# Mutating a minibinder against a Uma2 family endonuclease

The target is a Uma2 family endonuclease from Acetobacteraceae.

Target sequence: MDTVLDRPWTAEAFLAWEDRQEGKHEFDGQHVIEMTGGSIAHQRIVFNLCLALMGLIGDRPLLVVQEMRVRAGASVRYPDVVICAGPLDQTIRTLTDALAAFEVLSDDTATTDRVKKLLDYAALPSLRSYVLLEQTAVAATLFRREPGGPWIATAHTEGTLDLPGLGITLPLTDLYSGLSFPAG

Starting binder: MPSFVFEGIVLEIKDKKNPAEPLLKKMVEEYAKLNGGEIEIFYYDKDGKKKKAKAKLEGDKPKIIEELN

This is the structural model for those sequences.
């Protein structure tokens, strides 16, 4: 559900407003968008992802967090999973320095909204990886960059997702453990 | 505005078995509209060397308009 604002908001105004609300919302710089719950497939993929990432990072000073808001310039977003550097103050409610962000795609998101979200994340200076995971097939789209370089986009249906700034090699099929998909 | 370079299979689908290519293709098309119809791509020349170019989307196929480094 979109909320029409009676005047333009800053990200700061949005954050103050959201702190008083029940439920999670995103802000795209103009609109407030209420977040909805995910399907069983969505929840399973998020869980498998967190499990795999926790195993891969081991004792390194990295945090894997779920459904935590990230400020990206004028926008505030809720990626499904984020990797960030630790330690952090445990009372923080907004991340500003995400290293990698992961989203499980839903069927009801318009492509224009996906591109807007991509542009928001791609402008975040700390971010080196942005991963879109399909929930209707074993498939991922990886956006990644090296320092000072452009974002490079690749599509995957097998193998690993390499997050080279993090030294993480993430097996794609592990994220879909326990799921099966009909033949199209 | 962030700079993107799109590799290979997005601009000319070479392996239809990859179900992620349709999504990325749609996103590239939408991104191009925001960028004057233009995108940057990597492609492979006749000798197999990876090249970078500026391309314009005309219909569903890219047309190279400027070679880049």
């Amino acid at each position: 559900m979109d909320t029409v604002l009676d005047r333009p908001w800053t990200a700061e105004a949005f954050l103050a407003w959201e702190d008083r609300q029940e439920g999670k919302h995103e802000f795209d710089g103009q609109h407030v968008i209420e977040m909805t719950g995910g399907s069983i497939a969505h929840q399973r993929i998020v869980f498998n992802l967190c499990l795999a990432l926790m195993g891969l990072i081991g004792d390194r000073p990295l945090l894997v967090v779920q459904e935590m808001r990230v400020r990206a310039g004028a926008s505030v977003r809720y990626p499904d999973v984020v990797i960030c550097a630790g330690p952090l103050d445990q009372t923080i409610r907004t991340l500003t320095d995400a290293l990698a962000a992961f989203e499980v795609l839903s069927d009801d998101t318009a492509t224009t909204d996906r591109v807007k979200k991509l542009l928001d994340y791609a402008a975040l200076p700390s971010l080196r990886s942005y991963v879109l995971l399909e929930q209707t097939a074993v498939a991922a789209t990886l956006f990644r960059r090296e320092p000072g370089g452009p974002w490079i986009a690749t599509a995957h249906t097998e193998g690993t997702l390499d997050l080279p700034g993090l030294g993480i090699t993430l097996p794609l099929t592990d994220l879909y453990s326990g799921l099966s998909f009909p033949a199209g | 505005m962030p700079s993107f370079v799109f590799e290979g299979i997005v601009l000319e689908i070479k392996d239809k078995k990859n179900p992620a290519e349709p999504l990325l293709k749609k996103m590239v098309e939408e991104y191009a509209k925001l960028n004057g119809g233009e995108i940057e791509i990597f492609y492979y020349d006749k000798d197999g060397k990876k090249k970078k170019a500026k391309a314009k989307l005309e219909g569903d196929k890219p047309k190279i308009i400027e070679e880049l480094n």

None of these binders has been made or tested, so every structure and binding effect is a prediction.

## Step 1: Gly8Ala/Pro22Asp

Compared with the starting binder, Gly8Ala/Pro22Asp is predicted to bind far better, and it becomes the current lead. Neither position makes lasting contact with the target, before or after. Nearby, binder Pro19 shifts from target Thr157 to Glu134, and binder Ala20 gains target Ala140.

The benefit is probably indirect: alanine restricts a loop that glycine leaves flexible, and removing proline may let the first helix settle differently. Either mutation could be responsible.

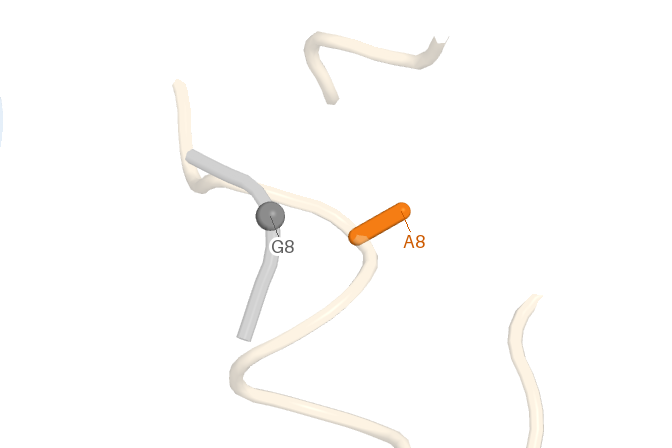
Gly8Ala, with the old binder overlaid on the new pose, the old residue gray and the new orange; target residues, blue in other close-ups, are too distant to appear. Throughout, dashed lines are the polar contacts of just the one model drawn; only those that persist from model to model count as bonds in the text.

## Step 2: Pro2Gly/Phe4Met

Following Pro2Gly/Phe4Met, the binder is predicted to bind much more weakly. Its loop residue Pro2 rests against target Ala122 and Ala123, and glycine loses both. On the binder's first strand, Phe4 lies against target Leu118, Leu119, Ala122 and Trp151, whereas methionine keeps only Leu118 and Trp151. The two rigid rings likely cover this nonpolar patch better than their flexible replacements.

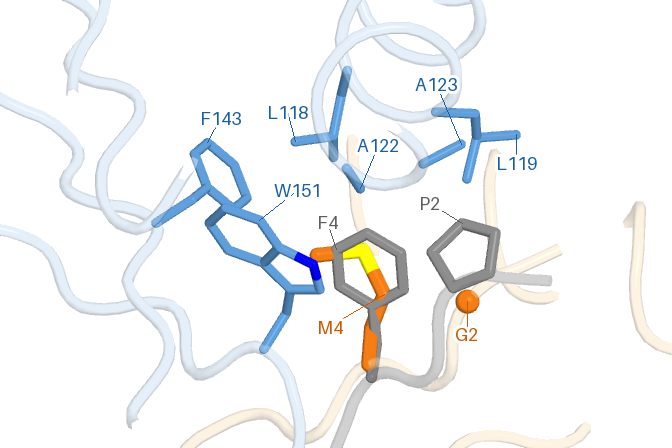
Pro2Gly/Phe4Met beside target Leu118, Leu119, Ala122, Ala123, Phe143 and Trp151.

## Step 3: Ser3Val/Leu24Ala

For Ser3Val/Leu24Ala, predicted binding strength shrinks sharply. Binder Leu24 reaches from the first helix to target Thr141, Phe143, Ala153 and Thr154. Alanine only grazes Thr141, probably leaving a hollow. On the first strand, valine loses the backbone hydrogen bond from Ser3 to target Trp151, and neighboring Pro2 loses its contacts too. Both mutations may contribute.

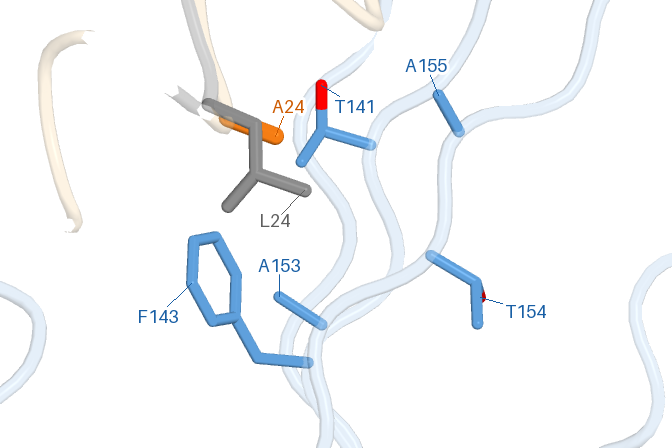
Leu24Ala facing target Thr141, Phe143, Ala153, Thr154 and Ala155.

## Step 4: Phe6Tyr

Phe6Tyr greatly hurts predicted binding. Phe6, on the binder's first strand, sits against target Ala153, which tyrosine only brushes. Binder Pro2 also loses target Ala123, and binder Phe4 loses target Ala122. Tyrosine adds just a hydroxyl, so the site may lack room or a hydrogen-bonding partner for it.

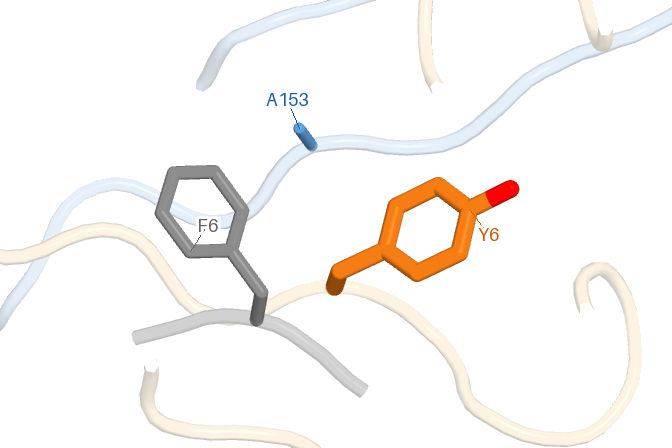
Phe6Tyr beside target Ala153.

## Step 5: Met27Gln

With Met27Gln, the modelled complex seems much more loosely bound. From the binder's first helix, Met27 nestles among target Arg114, Val115, Leu118, Leu132 and Phe143, while glutamine retains only Val115. Glutamine is similar in length, but its polar amide probably suits this largely nonpolar pocket poorly. New contacts along the binder's first strand do not compensate.

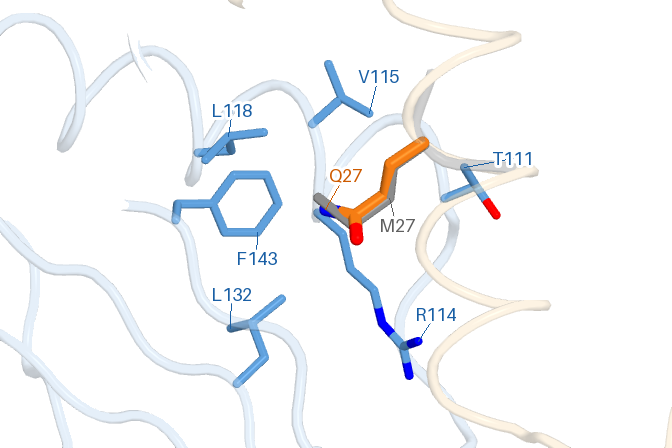
Met27Gln among target Thr111, Arg114, Val115, Leu118, Leu132 and Phe143.

## Step 6: Phe4Tyr/Glu21Leu/Met27Leu/Ile39Val

Against the current lead, Phe4Tyr/Glu21Leu/Met27Leu/Ile39Val is predicted to bind far worse. Leucine at binder position 27 loses target Val115 and Leu132, suggesting that a branched side chain lacks methionine's reach. Binder Tyr4 gains target Phe143 and a hydrogen bond to the Leu118 backbone, but loses Leu119.

In the binder's helix, Leu21 touches target Ala155 more lightly than glutamate does, while position 39, on the second strand, stays off the interface. No single mutation can be blamed.

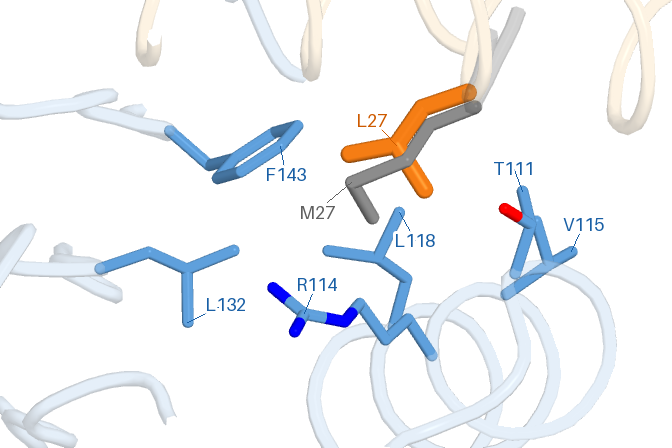
Met27Leu with target Arg114, Val115, Leu118, Leu132 and Phe143.

## Step 7: Pro2Ile/Lys50Gln

After Pro2Ile/Lys50Gln, the binder is expected to hold the target much more weakly. Isoleucine keeps target Ala122 but trades Ala123 for Leu119. Position 50, on the binder's third strand, has no stable target contact in either form. Losing proline's shape is a plausible cause, though this step cannot separate the mutations.

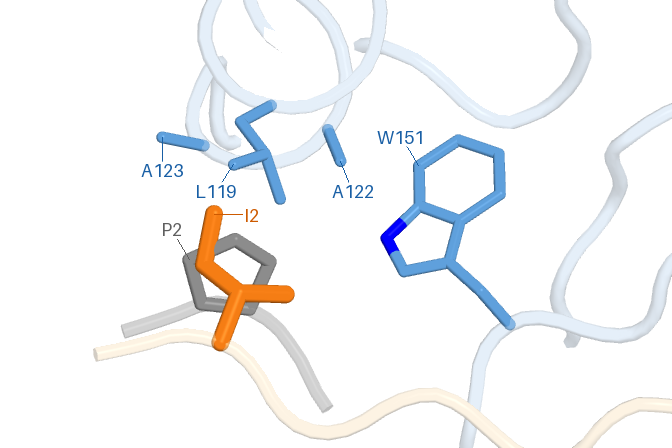
Pro2Ile near target Leu119, Ala122, Ala123 and Trp151.

## Step 8: Phe6Ala

For Phe6Ala, computed binding strength falls steeply. Alanine no longer reaches target Ala153, and binder Pro2 slips off target Ala123. Together with Phe6Tyr, this suggests that position 6 needs a large, wholly nonpolar side chain, perhaps partly to brace the binder's strand.

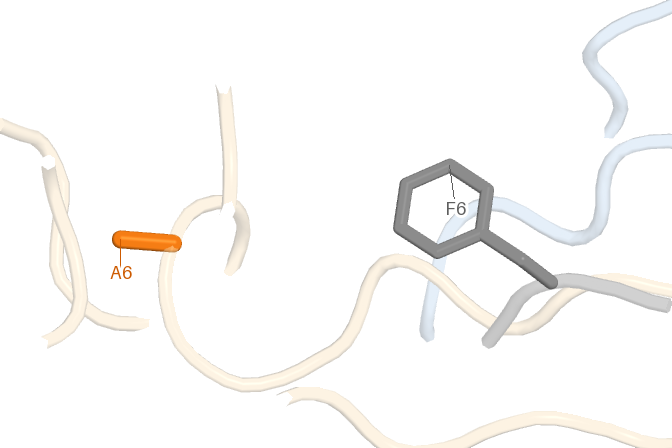
Phe6Ala, with the old binder overlaid on the new pose and no target residue near enough to draw.

## Step 9: Ile39Phe

Ile39Phe hurts predicted binding. Neither side chain engages the target from this second-strand position. Binder Phe4 even gains target Phe143, and binder Val5 gains a backbone hydrogen bond to target Ala153, so the contacts do not explain the loss.

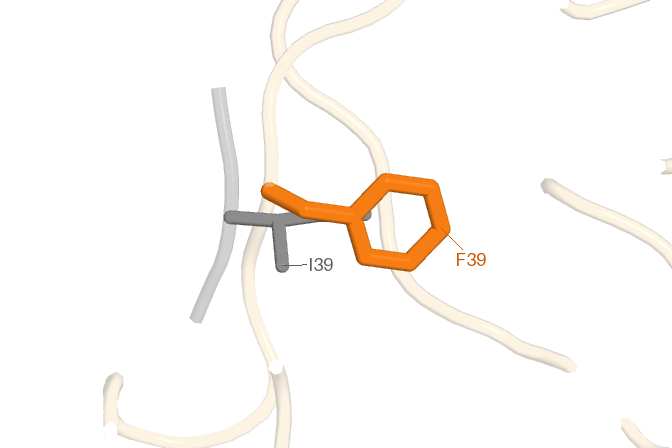
Ile39Phe, with no target residue close enough to show.

## Step 10: Glu7Asp/Val28Ala/Gly36Asn/Ile39Val

With Glu7Asp/Val28Ala/Gly36Asn/Ile39Val, the modelled complex seems more tightly bound, and all four mutations enter the current lead. Binder Glu7 has no lasting target contact, but Asp7 forms a backbone hydrogen bond with target Ala153. Binder Val5 also bonds to that backbone and settles against target Ile152. The other mutated positions, in the helix, a loop and the second strand, remain out of contact.

Longer pairing between binder and target strands may explain the gain. These bonds use main-chain atoms, however, so any of the mutations could be encouraging them.

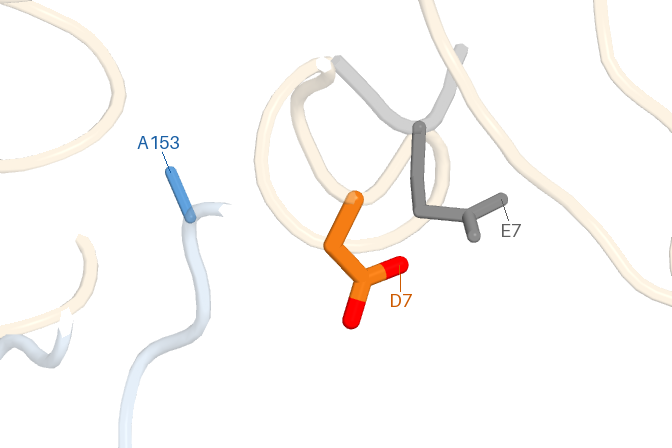
Glu7Asp beside target Ala153.

## Step 11: Glu21Lys

Set against the current lead, Glu21Lys is predicted to bind better, and it is carried forward. This helix position only skims target Ala155 with either side chain. Elsewhere, binder Asp7 gains target Thr154, while binder Ala20 loses a hydrogen bond to target Thr141. Reversing the charge may improve longer-range electrostatics, but the contacts offer no clear explanation.

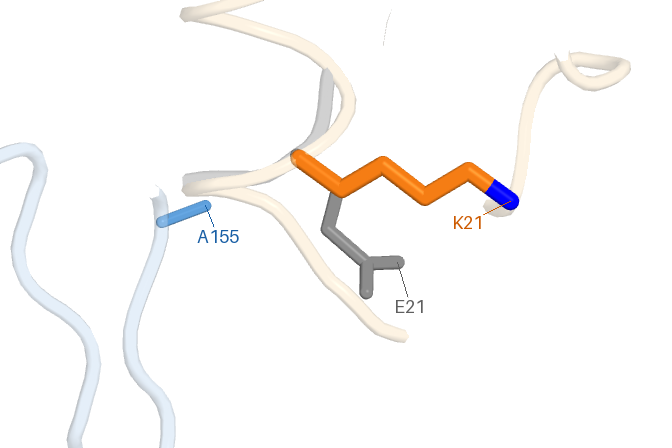
Glu21Lys beside target Ala155.

## Step 12: Lys21Leu/Met27Phe

Following Lys21Leu/Met27Phe, predicted binding is much weaker. Phenylalanine meets the same target residues as methionine, and leucine sits more firmly on target Ala155. However, binder Asp7 loses its hold on target Ala153 and Thr154, and binder Leu24 loses target Thr141. The bulky ring may wedge the surfaces apart, although it is not tested alone. A mutated site can look intact while contacts fail elsewhere.

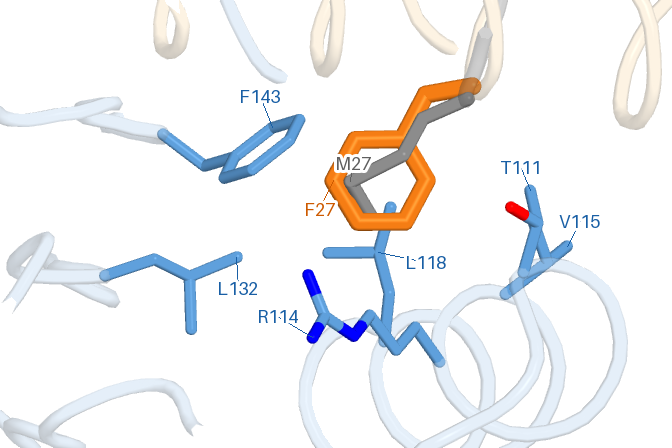
Met27Phe among target Arg114, Val115, Leu118, Leu132 and Phe143.

## Step 13: Pro2Ile

For Pro2Ile alone, predicted binding strength drops sharply. Isoleucine keeps both target Ala122 and Ala123, so lost contacts cannot account for this. Proline's ring constrains the backbone, which may position the start of the binder's strand in a way that neither isoleucine nor glycine can.

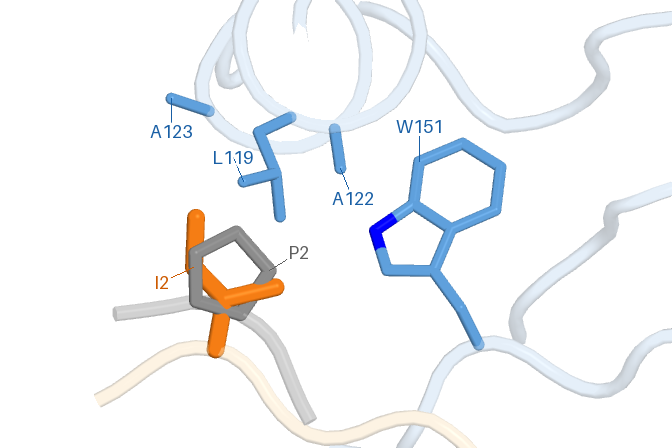
Pro2Ile beside target Leu119, Ala122, Ala123 and Trp151.

## Step 14: Met1Gln/Pro2Glu/Ser3Val/Met27Phe

Met1Gln/Pro2Glu/Ser3Val/Met27Phe severely hurts predicted binding. The variant cannot be placed reliably on the target, so its contacts are unknown. In the current lead, Met1 has no stable contact, but Pro2 covers target Ala122 and Ala123, Ser3 pairs with target Trp151, and Met27 fills its pocket. Disturbing these together plausibly removes too much support.

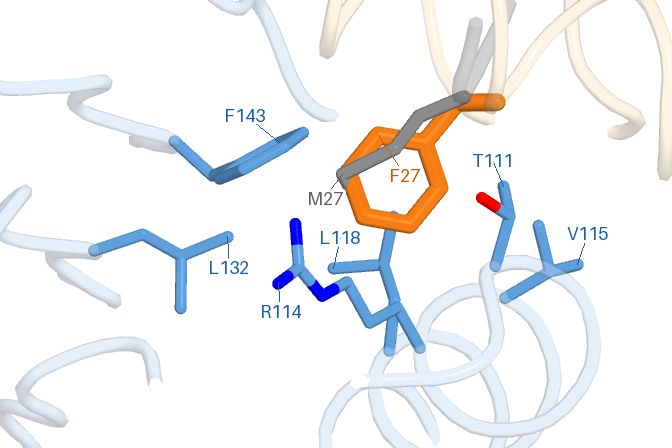
Met27Phe shown with target Arg114, Val115, Leu118, Leu132 and Phe143.

## Step 15: Lys17Gly/Lys21Arg

With Lys17Gly/Lys21Arg, the modelled complex seems about as tightly bound, and the current lead stays. Glycine gives up the contact between binder loop residue Lys17 and target Gly184, and binder Asp7 loses target Thr154. Arginine preserves the positive charge at position 21 and its light touch on target Ala155. The lost contacts appear to matter little, unless the mutations offset each other.

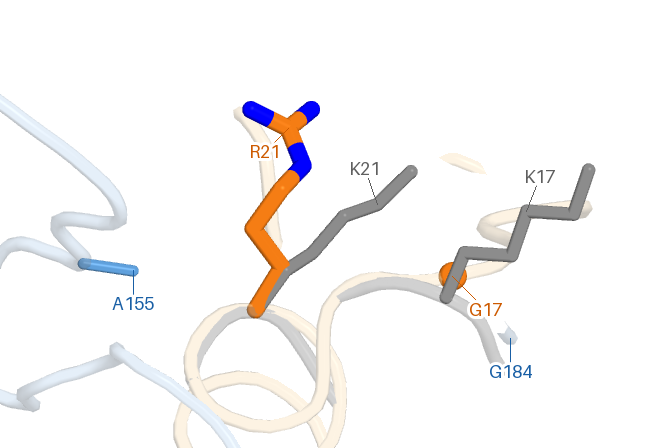
Lys17Gly/Lys21Arg with target Ala155 and Gly184.

## Step 16: Phe4Tyr/Val5Ala/Met27Ser/Ala28Pro

Relative to the current lead, Phe4Tyr/Val5Ala/Met27Ser/Ala28Pro is predicted to bind far worse. No trustworthy bound arrangement emerges, leaving only chemical inference. Tyrosine brings a hydroxyl to a nonpolar patch, alanine shortens the side chain covering target Pro150 and Ile152, and serine is small and polar for the methionine pocket. Proline may also kink the binder's helix.

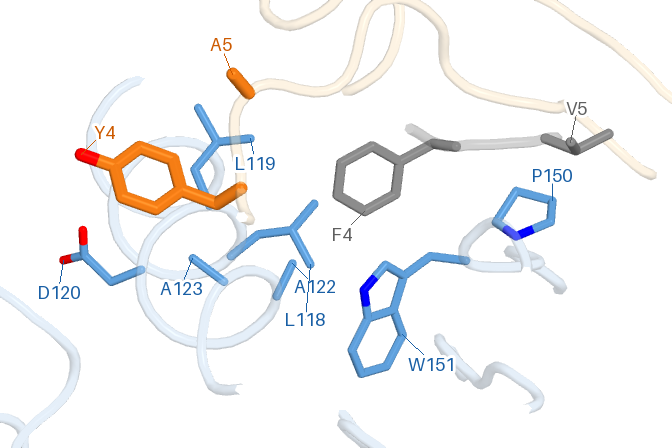
Phe4Tyr/Val5Ala overlaid on the earlier design's pose, near target Leu118, Leu119, Ala122, Pro150 and Trp151.

## Step 17: Asn18His/Lys21Phe/Leu23Phe/Leu34Gly

After Asn18His/Lys21Phe/Leu23Phe/Leu34Gly, the binder is expected to bind much more weakly. Its loop residue His18 presses closer to target Thr157, and helix residue Phe23 replaces leucine's glancing contacts with firm ones to target Arg114, Leu132 and Phe143.

Meanwhile, binder position 21 loses its light touch on target Ala155, and position 34 leaves target Val115 and Leu119. The binder's first strand also loses packing against target Ile152 and Thr154. Added bulk may displace the binder, and glycine may destabilize its helix.

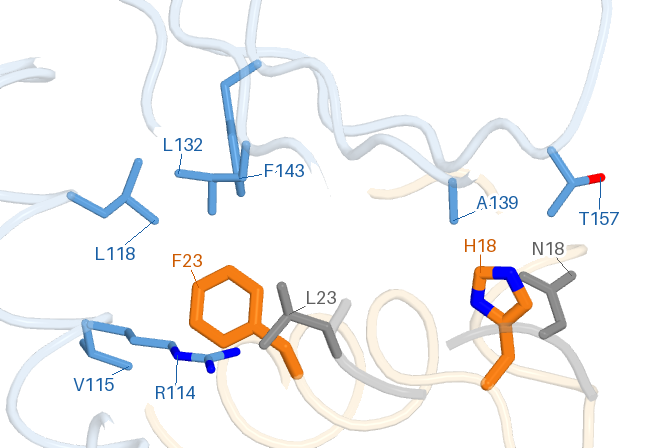
Asn18His/Leu23Phe with target Arg114, Leu132, Phe143 and Thr157.

## The final design

The best design comes from step 11 and is predicted to bind far better than the start, with a confidently modelled interface. It carries Glu7Asp/Gly8Ala/Glu21Lys/Pro22Asp/Val28Ala/Gly36Asn/Ile39Val.

Final sequence: MPSFVFDAIVLEIKDKKNPAKDLLKKMAEEYAKLNNGEVEIFYYDKDGKKKKAKAKLEGDKPKIIEELN

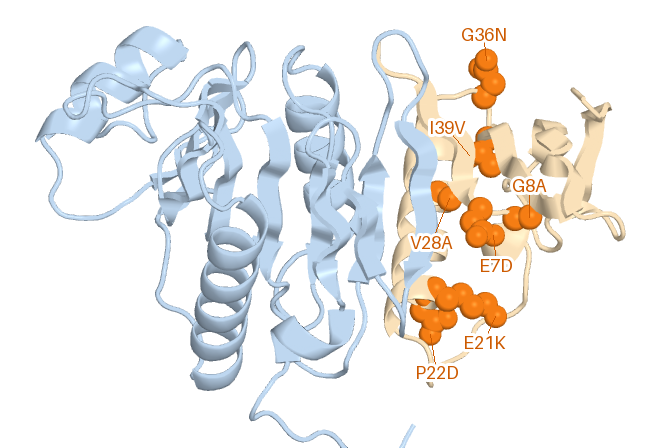
The final complex, with the target pale blue, the binder pale orange and side chains that differ from the start as orange spheres.

## What this target wants

The predictions favor a binder strand whose backbone, at positions 3, 5 and 7, pairs with target Trp151 and Ala153. They favor binder Pro2 against target Ala122 and Ala123, and a large nonpolar ring, Phe6, over target Ala153. From the binder's helix, flexible, nonpolar Met27 best suits the pocket around target Val115, Leu118, Leu132 and Phe143. The binder's aromatic Phe4 and aliphatic Leu24 also appear important, though they change only alongside other mutations.

The predicted gains leave these anchors intact and alter their surroundings: Ala8 with Asp22, the group containing Asp7, and a positive side chain at binder position 21. The predictions argue against making the anchors smaller, more polar or bulkier, replacing Pro2, or putting phenylalanine at binder position 39, even when new contacts appear.